# Replacements in an antibody Fv against a bacterial DNA-binding protein

The target was a bacterial DNA-binding protein, or possibly one domain of it: MTFIDFKKLLLDAEITIPKFSKLIKVSEKNLQAYKQKGVVPNTIAVIVTCFSQMKKNGMDYHSIIDSLELEAKTKKGAGFSKKEKDNSHKTKQKINID

The starting Fv had these heavy and light chains, each numbered sequentially: VH: EVQLVESGGGLVQPGGSLRLSCAASGFDISSTSTSWVRQAPGKGLEWVSVIYSTEYTYYADSVKGRFTISRHNSKNTLYLQMNSLRAEDTAVYYCARIRLRRYVWGQGTTVTVSS VL: DIVMTQSPSFLSASVGDRVTITCRASQGGFLLIAWYQQKPGKAPKLLIYAFNFLGSGVPSRFSGSGSGTEFTLTISSLQPEDFATYYCQQLLSFNQMTFGQGTKLEIK

Folding the sequences together gives this model.
């Protein structure tokens, strides 16, 4: 996923990069760094695509994600993106869709 | 123990202002979504407003421009600032939060708008 | 905005009866439906969440079902303590949470 596609999907989901980072507990600096790289990690691409689709169908994805009470990472910039690219990091939180 | 305790209700004249508080315990109010819901005497439940963990806010059309939802994270407290109050705002006001697709409700605080 | 319409608005039934309350949404989609019981002077109590899951301590005579735009609450064998007003709620449509107008259940 390109950074341009990511921004288009954020627009469709009606959320800004700072608010998206706050919602999913990922460093905003990491998300902004992908602008320079031109690409977005797979996990981030999947999440923004799901949020865009949920918004298109009138679904309140904010409430669903907030109901998980996600833990913030203690080391900034090491969280969500690093978890997608390798499996060296485990969190105790799991996304519960049921 | 998760609890939500509303306070700040009372008697107020039309056009007046009132601020409701909802003290949260057993969870972090800044990490989740919390809402205000009201019930007029003898009427059904009416959603009023929500604030998300992102601090995005939404309001029912009946209260837009008059009510403001906010929170104070270090006090773990949700607020509803009510301005330009009308008789139809008379209700019991509940705060509620969602956890794992379930709502938890406070006991409510009563607002009466009367001359 | 999405409108939740309950039927009937008023219901009278006898102990032991099977009771069904219907909630219809003005729009379809990925709706999460909750059902609440409210007794006079009390805060609403969660009965059913996410269509068909029982709330904590809720008797198994309560069940939820439905899909699309039509959802039901069923009480399989009505008990005297089930006298209350019942509300459906959707929580995921357009960043709004909306309630049905309520169904008042009286026990004969």
């Amino acid at each position: 996923m390109t950074f341009i596609d990511f921004k288009k999907l954020l627009l469709d989901a009606e959320i800004t990069i700072p608010k998206f980072s706050k919602l999913i507990k990922v460093s905003e600096k990491n998300l902004q760094a992908y602008k320079q790289k031109g690409v977005v990690p797979n996990t981030i691409a999947v999440i923004v695509t799901c949020f865009s689709q949920m918004k298109k169908n009138g679904m309140d994805y904010h409430s669903i994600i907030d109901s998980l009470e996600l833990e913030a990472k203690t080391k900034k910039g090491a969280g969500f993106s690093k978890k997608e690219k390798d499996n060296s990091h485990k969190t105790k939180q799991k996304i519960n869709i049921d | 123990e998760v609890q939500l305790v509303e306070s700040g209700g009372g008697l107020v004249q039309p056009g007046g202002s009132l601020r409701l508080s909802c003290a949260a315990s057993g969870f972090d109010i800044s990490s989740t979504s919390t809402s205000w819901v009201r019930q007029a005497p003898g009427k059904g439940l009416e959603w009023v407003s929500v604030i998300y963990s992102t601090e995005y806010t939404y309001y029912a059309d009946s209260v837009k421009g008059r009510f403001t939802i906010s929170r104070h994270n270090s006090k773990n407290t949700l607020y509803l600032q009510m301005n330009s109050l009308r008789a139809e705002d008379t209700a019991v006001y509940y705060c509620a939060r969602i956890r794992l697709r379930r709502y938890v409700w406070g006991q409510g605080t009563t607002v009466t708008v009367s001359s | 905005d999405i409108v939740m319409t309950q039927s009937p608005s008023f219901l009278s039934a006898s102990v032991g009866d099977r009771v069904t309350i219907t909630c219809r949404a003005s729009q379809g989609g990925f709706l999460l439906i909750a059902w609440y019981q409210q007794k006079p002077g009390k805060a609403p109590k969660l009965l059913i969440y996410a269509f068909n899951f029982l709330g904590s301590g809720v008797p198994s005579r309560f069940s939820g079902s439905g899909s699309g735009t039509e959802f039901t609450l069923t009480i399989s064998s009505l008990q005297p303590e089930d006298f209350a007003t019942y509300y459906c709620q959707q929580l995921l449509s357009f960043n709004q949470m909306t309630f049905g107008q309520g169904t008042k259940l009286e026990i004969k």

All structures and binding outcomes here were predicted by computation, and none came from an assay.

## Heavy p.Tyr56Val and p.Leu100Phe

The first mutant, heavy p.Tyr56Val with p.Leu100Phe, was less likely to bind than the starting design, by the model. In CDR-H2, Tyr56 had rested against target Lys19 and His62, while Leu100 in CDR-H3 had shared a backbone hydrogen bond with target Ser67. The mutant could not be placed reliably. Valine may have been too short to replace the ring, but neither replacement was tested alone.

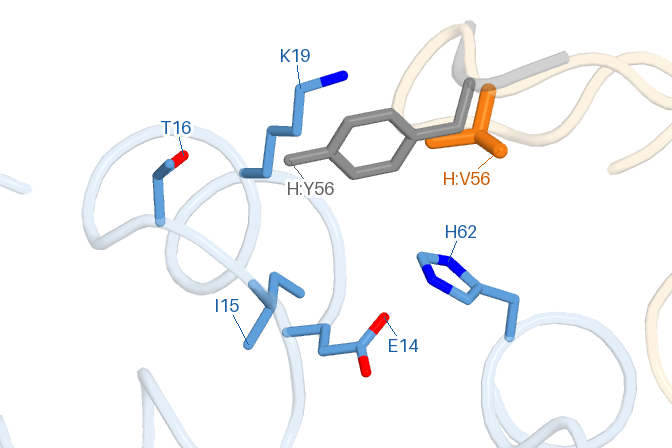
Heavy p.Tyr56Val is shown with the old side chain gray, the new one orange, and target residues, including Lys19 and His62, blue. Throughout, dashed lines are the polar contacts of just the one model drawn; only those that persist from model to model count as bonds in the text.

## Heavy p.Ser33Arg and p.Leu100Ile

Pairing heavy p.Ser33Arg with p.Leu100Ile gave a mutant inferior by the score to the running best, still the starting design. Ser33 in CDR-H1 had lain against target Asp66. Arginine offered a complementary charge but perhaps too much bulk. With no dependable pose, and the CDR-H3 residue beside target Ser67 also changed, the cause stayed open.

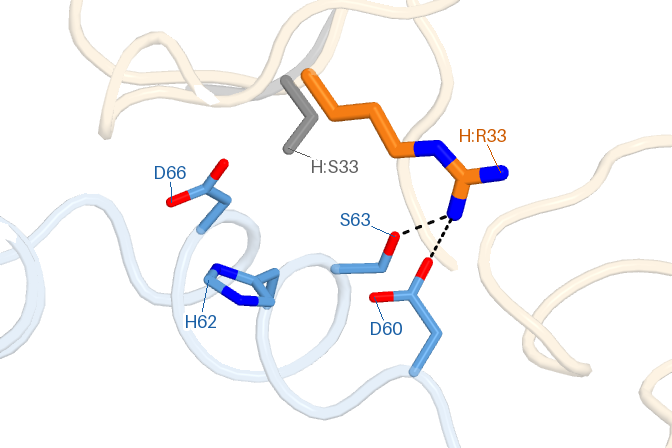
Heavy p.Ser33Arg is shown near target Ser63 and Asp66.

## Heavy p.Tyr52Leu and p.Leu100Thr

The model rated heavy p.Tyr52Leu with p.Leu100Thr far less likely to bind than the running best. Tyr52 in CDR-H2 had done two jobs, hydrogen bonding to target Asp60 and fitting against Asp60 and His62. Leucine has neither a hydroxyl nor a flat ring, a plausible loss, although no trustworthy pose emerged and the threonine might have contributed.

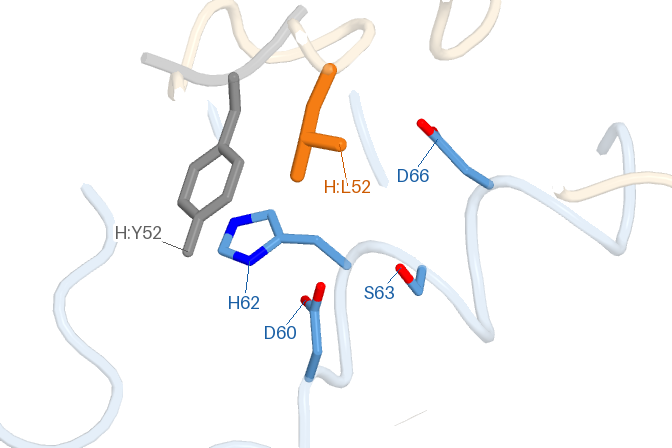
Heavy p.Tyr52Leu is shown with target Asp60, His62, Ser63 and Asp66.

## Heavy p.Tyr52Ile

On its own, heavy p.Tyr52Ile was far inferior by the score. The contacts with target Asp60 and His62 gave way to an uncertain placement. Here the damage could be assigned to one position, suggesting that a branched hydrocarbon could not stand in for tyrosine's ring and polar tip.

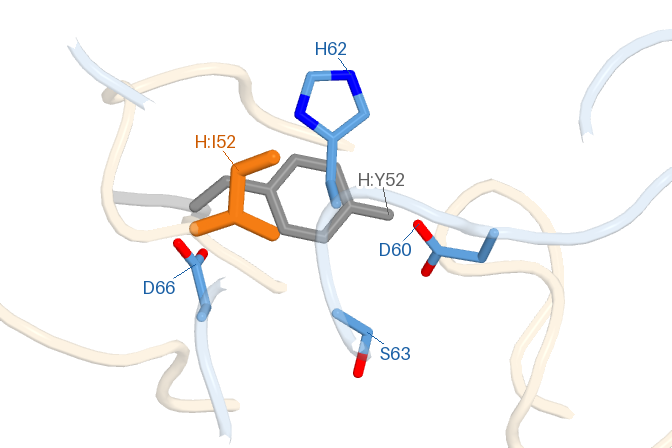
Heavy p.Tyr52Ile is overlaid on the earlier design's pose, beside target Asp60 and His62.

## Heavy p.Ser33Leu and p.Tyr56Ile

With heavy p.Ser33Leu and p.Tyr56Ile, binding became far less likely by the model. One replacement put a larger, nonpolar group where serine had met target Asp66, and the other removed the ring beside target Lys19 and His62. Either could have spoiled the fit, and the pose was too uncertain to distinguish them.

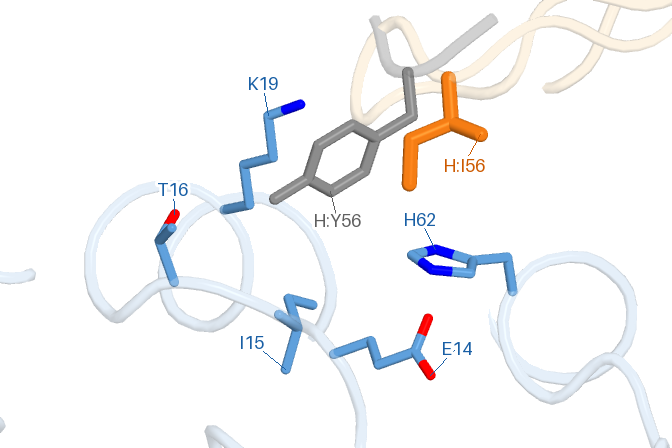
Heavy p.Tyr56Ile is shown near target Ile15, Lys19 and His62.

## Heavy p.Ser53Gly and p.Leu100Ile

Heavy p.Ser53Gly with p.Leu100Ile proved far inferior to the running best by the score. Ser53 in CDR-H2 had hydrogen bonded to target Asp66 through both backbone and side chain. Glycine removed the hydroxyl and may have loosened the loop, while isoleucine might have disturbed the backbone bond to target Ser67. No reliable pose supported either explanation.

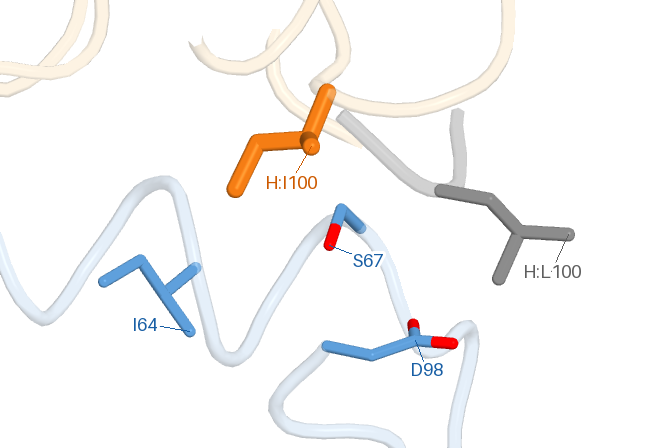
Heavy p.Leu100Ile is overlaid on the earlier design's pose, near target Ile64 and Ser67.

## Heavy p.Thr32Ser and light p.Ser93Gly

The mutant carrying heavy p.Thr32Ser and light p.Ser93Gly was about level by the score, so the starting design remained the running best. Heavy position 32 in CDR-H1 only grazed target Asp66 before and after. Light position 93 in CDR-L3 brushed target Gly58, and as glycine also Asp60. As the pose shifted, light Phe94 met target Lys55 and light Leu92 lost its packing against target Asp60. These peripheral changes apparently mattered little or cancelled out.

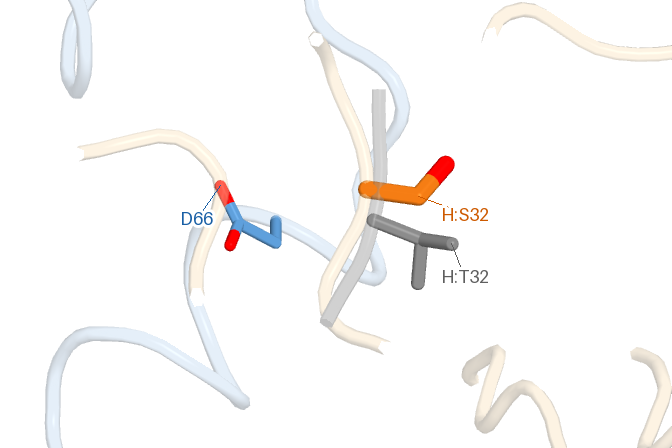
Heavy p.Thr32Ser is shown beside target Asp66.

## Heavy p.Tyr52Arg and light p.Phe30Met

Together, heavy p.Tyr52Arg and light p.Phe30Met left the Fv far less likely to bind, by the model. Both removed aromatic rings, the tyrosine from target Asp60 and His62, and the CDR-L1 phenylalanine from target Asn57 and Met59. Arginine could in principle pair with that aspartate, but no convincing pose appeared. Flexible side chains may have been poor substitutes for rigid rings at either site.

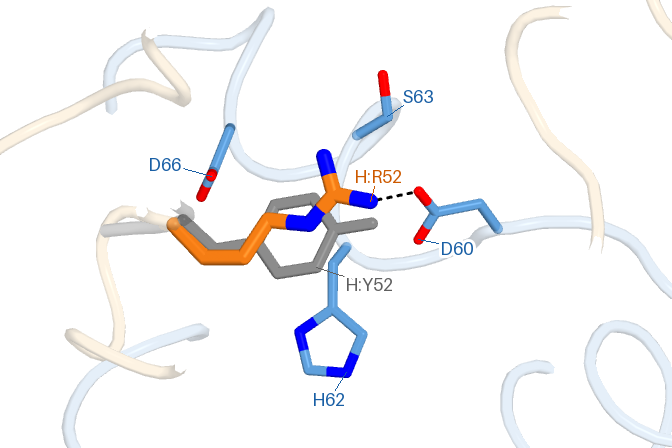
Heavy p.Tyr52Arg is shown near target Asp60 and His62.

## Heavy p.Ser31Asn

Heavy p.Ser31Asn was superior by the score and became the running best. Serine at this CDR-H1 position had only skimmed target Asp66 and Glu69, whereas asparagine hydrogen bonded to target Lys25 and the backbone of Leu70. Its longer reach and its amide, both donor and acceptor, probably suited these partners.

The pose moved, adding hydrogen bonds from heavy Ser53 and Thr54 to target Lys22 and His62, respectively, and a salt bridge from heavy Glu55 to target Lys19. Losses included contacts of heavy Ile98 and Leu100 with target Ser67.

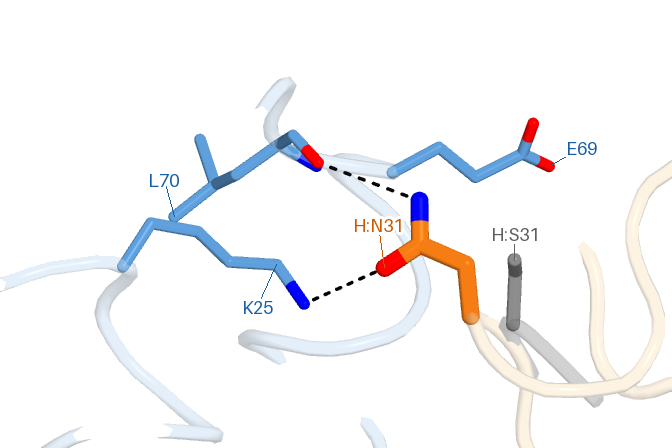
Heavy p.Ser31Asn is shown with target Lys25, Glu69 and Leu70.

## Heavy p.Ile98Phe and light p.Phe94Asn

Adding heavy p.Ile98Phe and light p.Phe94Asn made binding more likely by the model, and both were carried forward. In CDR-H3, isoleucine had scarcely reached target Ser67, but phenylalanine lay against Ser63 and Ser67, perhaps filling a gap. In CDR-L3, asparagine gave up packing against target Gly58 but kept the backbone hydrogen bond to it.

In the shifted pose, heavy Asn31 also bonded to the backbone of target Glu69, and heavy Ser33 switched its hydrogen bond from target Asp66 to Ser63. Heavy Glu55 and Arg99 lost salt bridges to target Lys19 and Glu69, respectively. Neither replacement could be credited alone.

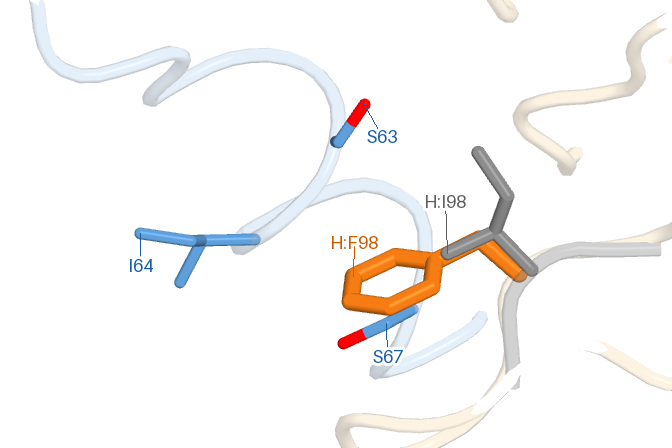
Heavy p.Ile98Phe is shown near target Ser63, Ile64 and Ser67, with the old binder overlaid on the new pose.

## Heavy p.Tyr52Trp

By the score, heavy p.Tyr52Trp was far inferior to the new running best. Tryptophan kept the hydrogen bond to target Asp60 and extended the packing to Asp66, so local contacts did not explain the drop. However, the pose shifted, and despite gains elsewhere heavy Asn31 lost its bonds to the backbone of target Glu69 and Leu70. The larger ring may have displaced the binder.

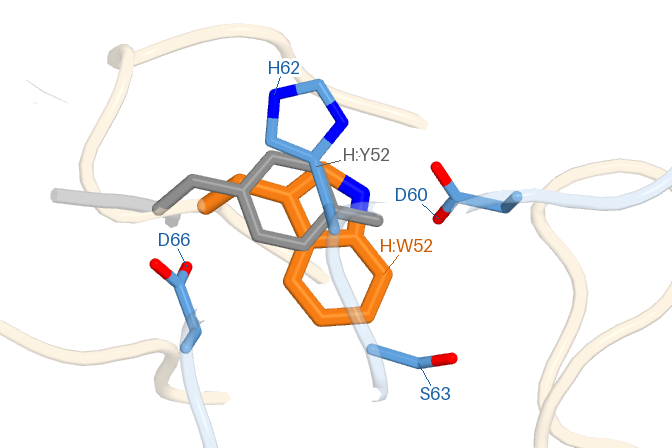
Heavy p.Tyr52Trp is shown with target Asp60, His62, Ser63 and Asp66.

## Heavy p.Thr54Ile

The heavy p.Thr54Ile mutant was less likely to bind, by the model, and was set aside. This CDR-H2 position kept its backbone bond to target Lys19 and its packing against Lys19, Leu23 and His62, and now reached Lys22 too. Meanwhile heavy Ser33 lost its hydrogen bond to target Ser63, and heavy Tyr52 its packing there. The extra bulk may have disturbed these neighbours.

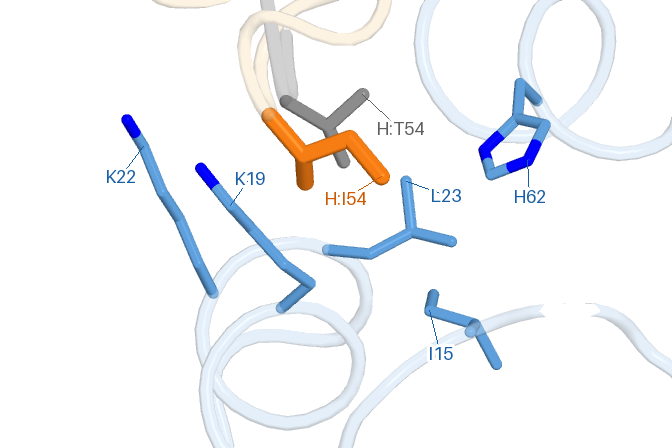
Heavy p.Thr54Ile is shown among target Lys19, Lys22, Leu23 and His62.

## Heavy p.Ser33Gly

Heavy p.Ser33Gly came out far inferior by the score. Serine had hydrogen bonded to target Ser63 and nestled against Ser63 and Asp66, whereas glycine made only a backbone bond to Asp66. The binder moved, and heavy Asn31 lost its bonds to target Lys25 and Glu69. The small side chain seemed to help position CDR-H1.

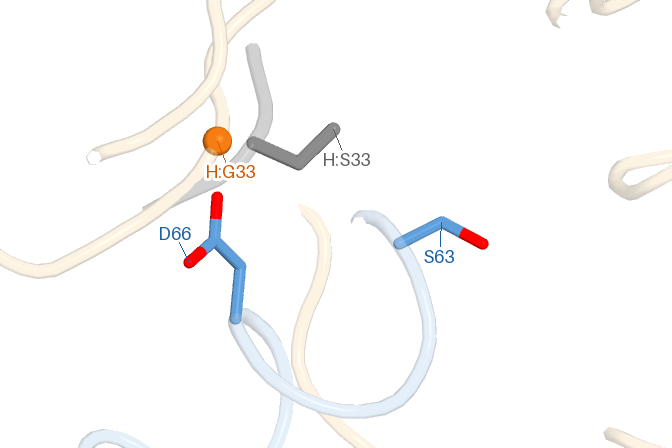
Heavy p.Ser33Gly is shown beside target Ser63 and Asp66.

## Heavy p.Arg97Gln and p.Arg99Asn

The model found heavy p.Arg97Gln with p.Arg99Asn more likely to bind, and both CDR-H3 replacements entered the running best. Arg97 had formed a salt bridge with target Glu69, while glutamine had no lasting partner. Arg99 had bonded to the backbone of target Ser67 and Leu68, touched Glu69 and paired with Asp86, while asparagine simply rested against Ser67.

The benefit therefore probably arose elsewhere. In the adjusted pose, heavy Thr32 bonded to the backbone of target Asp66, heavy Glu55 regained target Lys19, and heavy Leu100 met target Ile64, although heavy Ser33 and Phe98 lost contacts with target Ser63. Shorter, neutral side chains may have let this arginine-rich loop settle, but their separate effects were unknown.

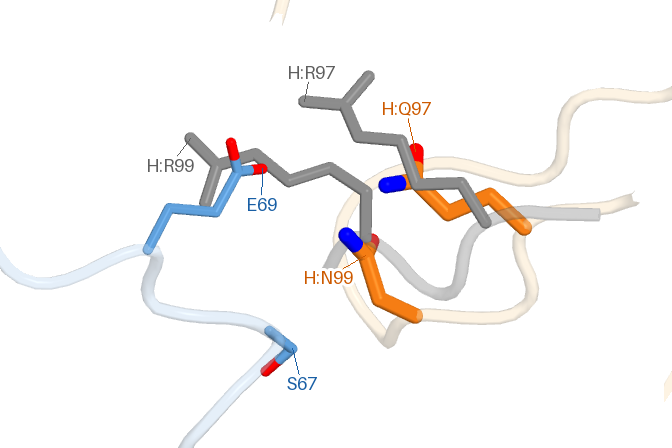
Heavy p.Arg97Gln and p.Arg99Asn are shown near target Ser67 and Glu69, with the old binder overlaid on the new pose.

## Heavy p.Asp28Thr and p.Tyr52Trp

Combining heavy p.Asp28Thr with p.Tyr52Trp produced a far inferior mutant by the score. Position 28 in CDR-H1 made no persistent target contact in either form. Tryptophan added packing against target Asp66 but lost the hydrogen bond to Asp60, and heavy Asn31 lost its bond to target Glu69. Its earlier result made tryptophan the likelier cause.

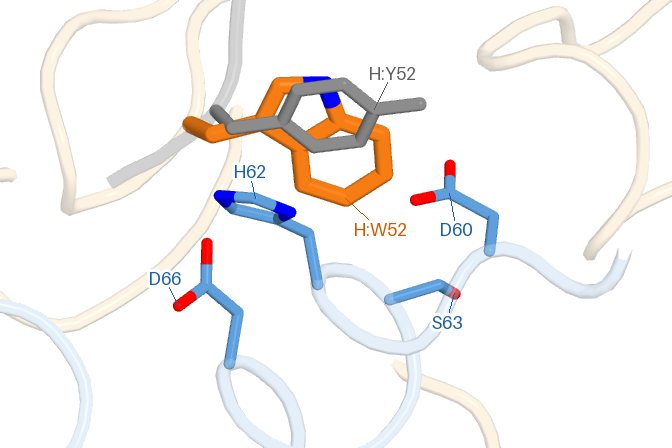
Heavy p.Tyr52Trp is shown near target Asp60, His62 and Asp66.

## Heavy p.Tyr52Trp with Asp28 retained

Applied alone to the same running best, heavy p.Tyr52Trp made binding far less likely by the model. The ring stayed against target His62 and Ser63 but left Asp60. Light Asn95 in CDR-L3 lost side-chain bonds to target Lys55 and Asp60, and new bonds from that loop's backbone to Asp60 apparently did not compensate. Tryptophan alone was thus enough for a large drop.

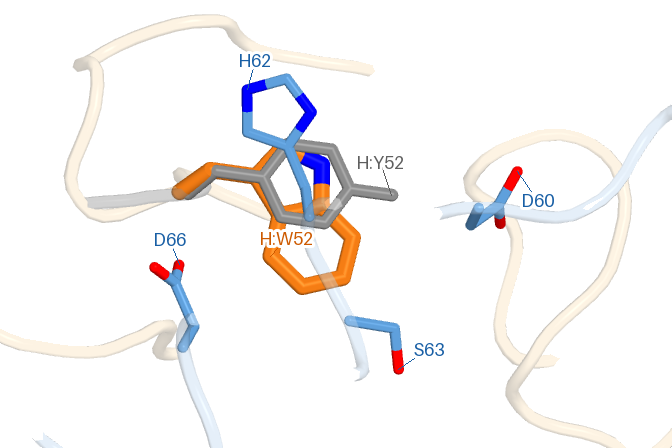
Heavy p.Tyr52Trp is shown beside target Asp60, His62 and Ser63.

## Heavy p.Tyr52His

Heavy p.Tyr52His was inferior by the score and was not kept. Histidine retained packing against target His62 but lost Asp60 and Ser63, probably because its ring was too short. Heavy Ser33 and Arg101 gained polar contacts with target Asp66 and Glu69, respectively, while light Asn95 again lost its bonds to target Lys55 and Asp60.

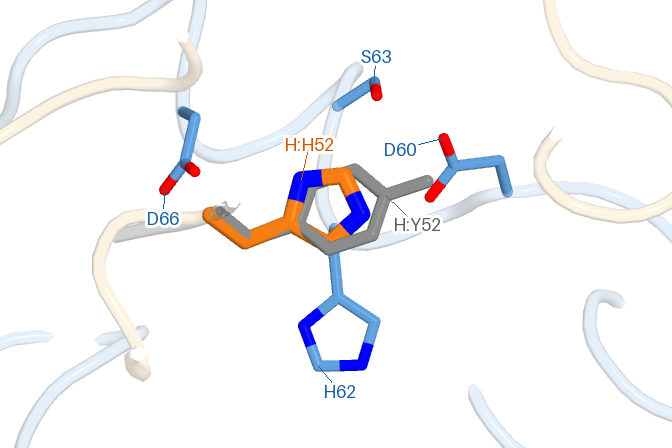
Heavy p.Tyr52His is shown near target Asp60 and His62, with the old binder overlaid on the new pose.

## The final design and what the target favored

The overall best carried heavy p.Ser31Asn, p.Arg97Gln, p.Ile98Phe and p.Arg99Asn, plus light p.Phe94Asn. By the model it was far more likely to bind than the starting design, with moderate confidence in its interface.

Its sequence was: VH: EVQLVESGGGLVQPGGSLRLSCAASGFDISNTSTSWVRQAPGKGLEWVSVIYSTEYTYYADSVKGRFTISRHNSKNTLYLQMNSLRAEDTAVYYCAQFNLRRYVWGQGTTVTVSS VL: DIVMTQSPSFLSASVGDRVTITCRASQGGFLLIAWYQQKPGKAPKLLIYAFNFLGSGVPSRFSGSGSGTEFTLTISSLQPEDFATYYCQQLLSNNQMTFGQGTKLEIK

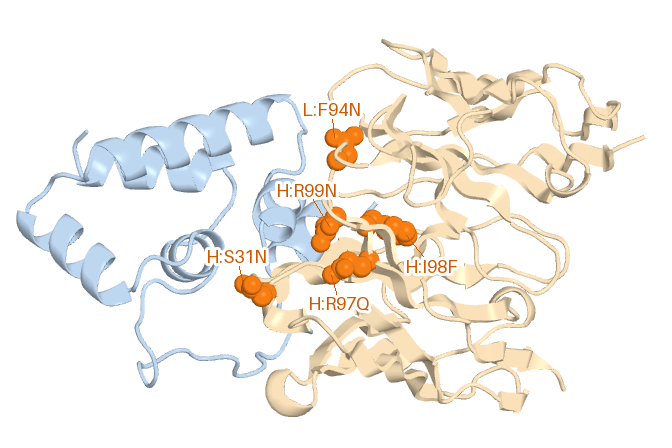
The final complex is shown with the target pale blue, the binder pale orange, and side chains that differ from the start as orange spheres.

The predictions most clearly favored tyrosine at heavy 52, with its ring against target His62 and Ser63 and a hydrogen bond to Asp60. They also favored asparagine at heavy 31, reaching target Lys25 and the backbone of Glu69 and Leu70, and small hydroxyl side chains at heavy 33 and 54.

Evidence from paired replacements was less direct. It supported serine at heavy 53 facing target Asp66, aromatic rings at heavy 56, heavy 98 and light 30, and neutral amides at heavy 97 and 99. Heavy Glu55 and Arg102 complemented target Lys19, Lys22 and Glu69, and CDR-L3 bonded to the backbone of target Gly58 and Asp60, though the need for these contacts went untested.

The predictions disfavored every substitute tried for heavy Tyr52, whether aliphatic, charged or aromatic, along with glycine at heavy 33 and isoleucine at heavy 54. Added bulk was best avoided where it bought local packing at the cost of hydrogen bonds elsewhere.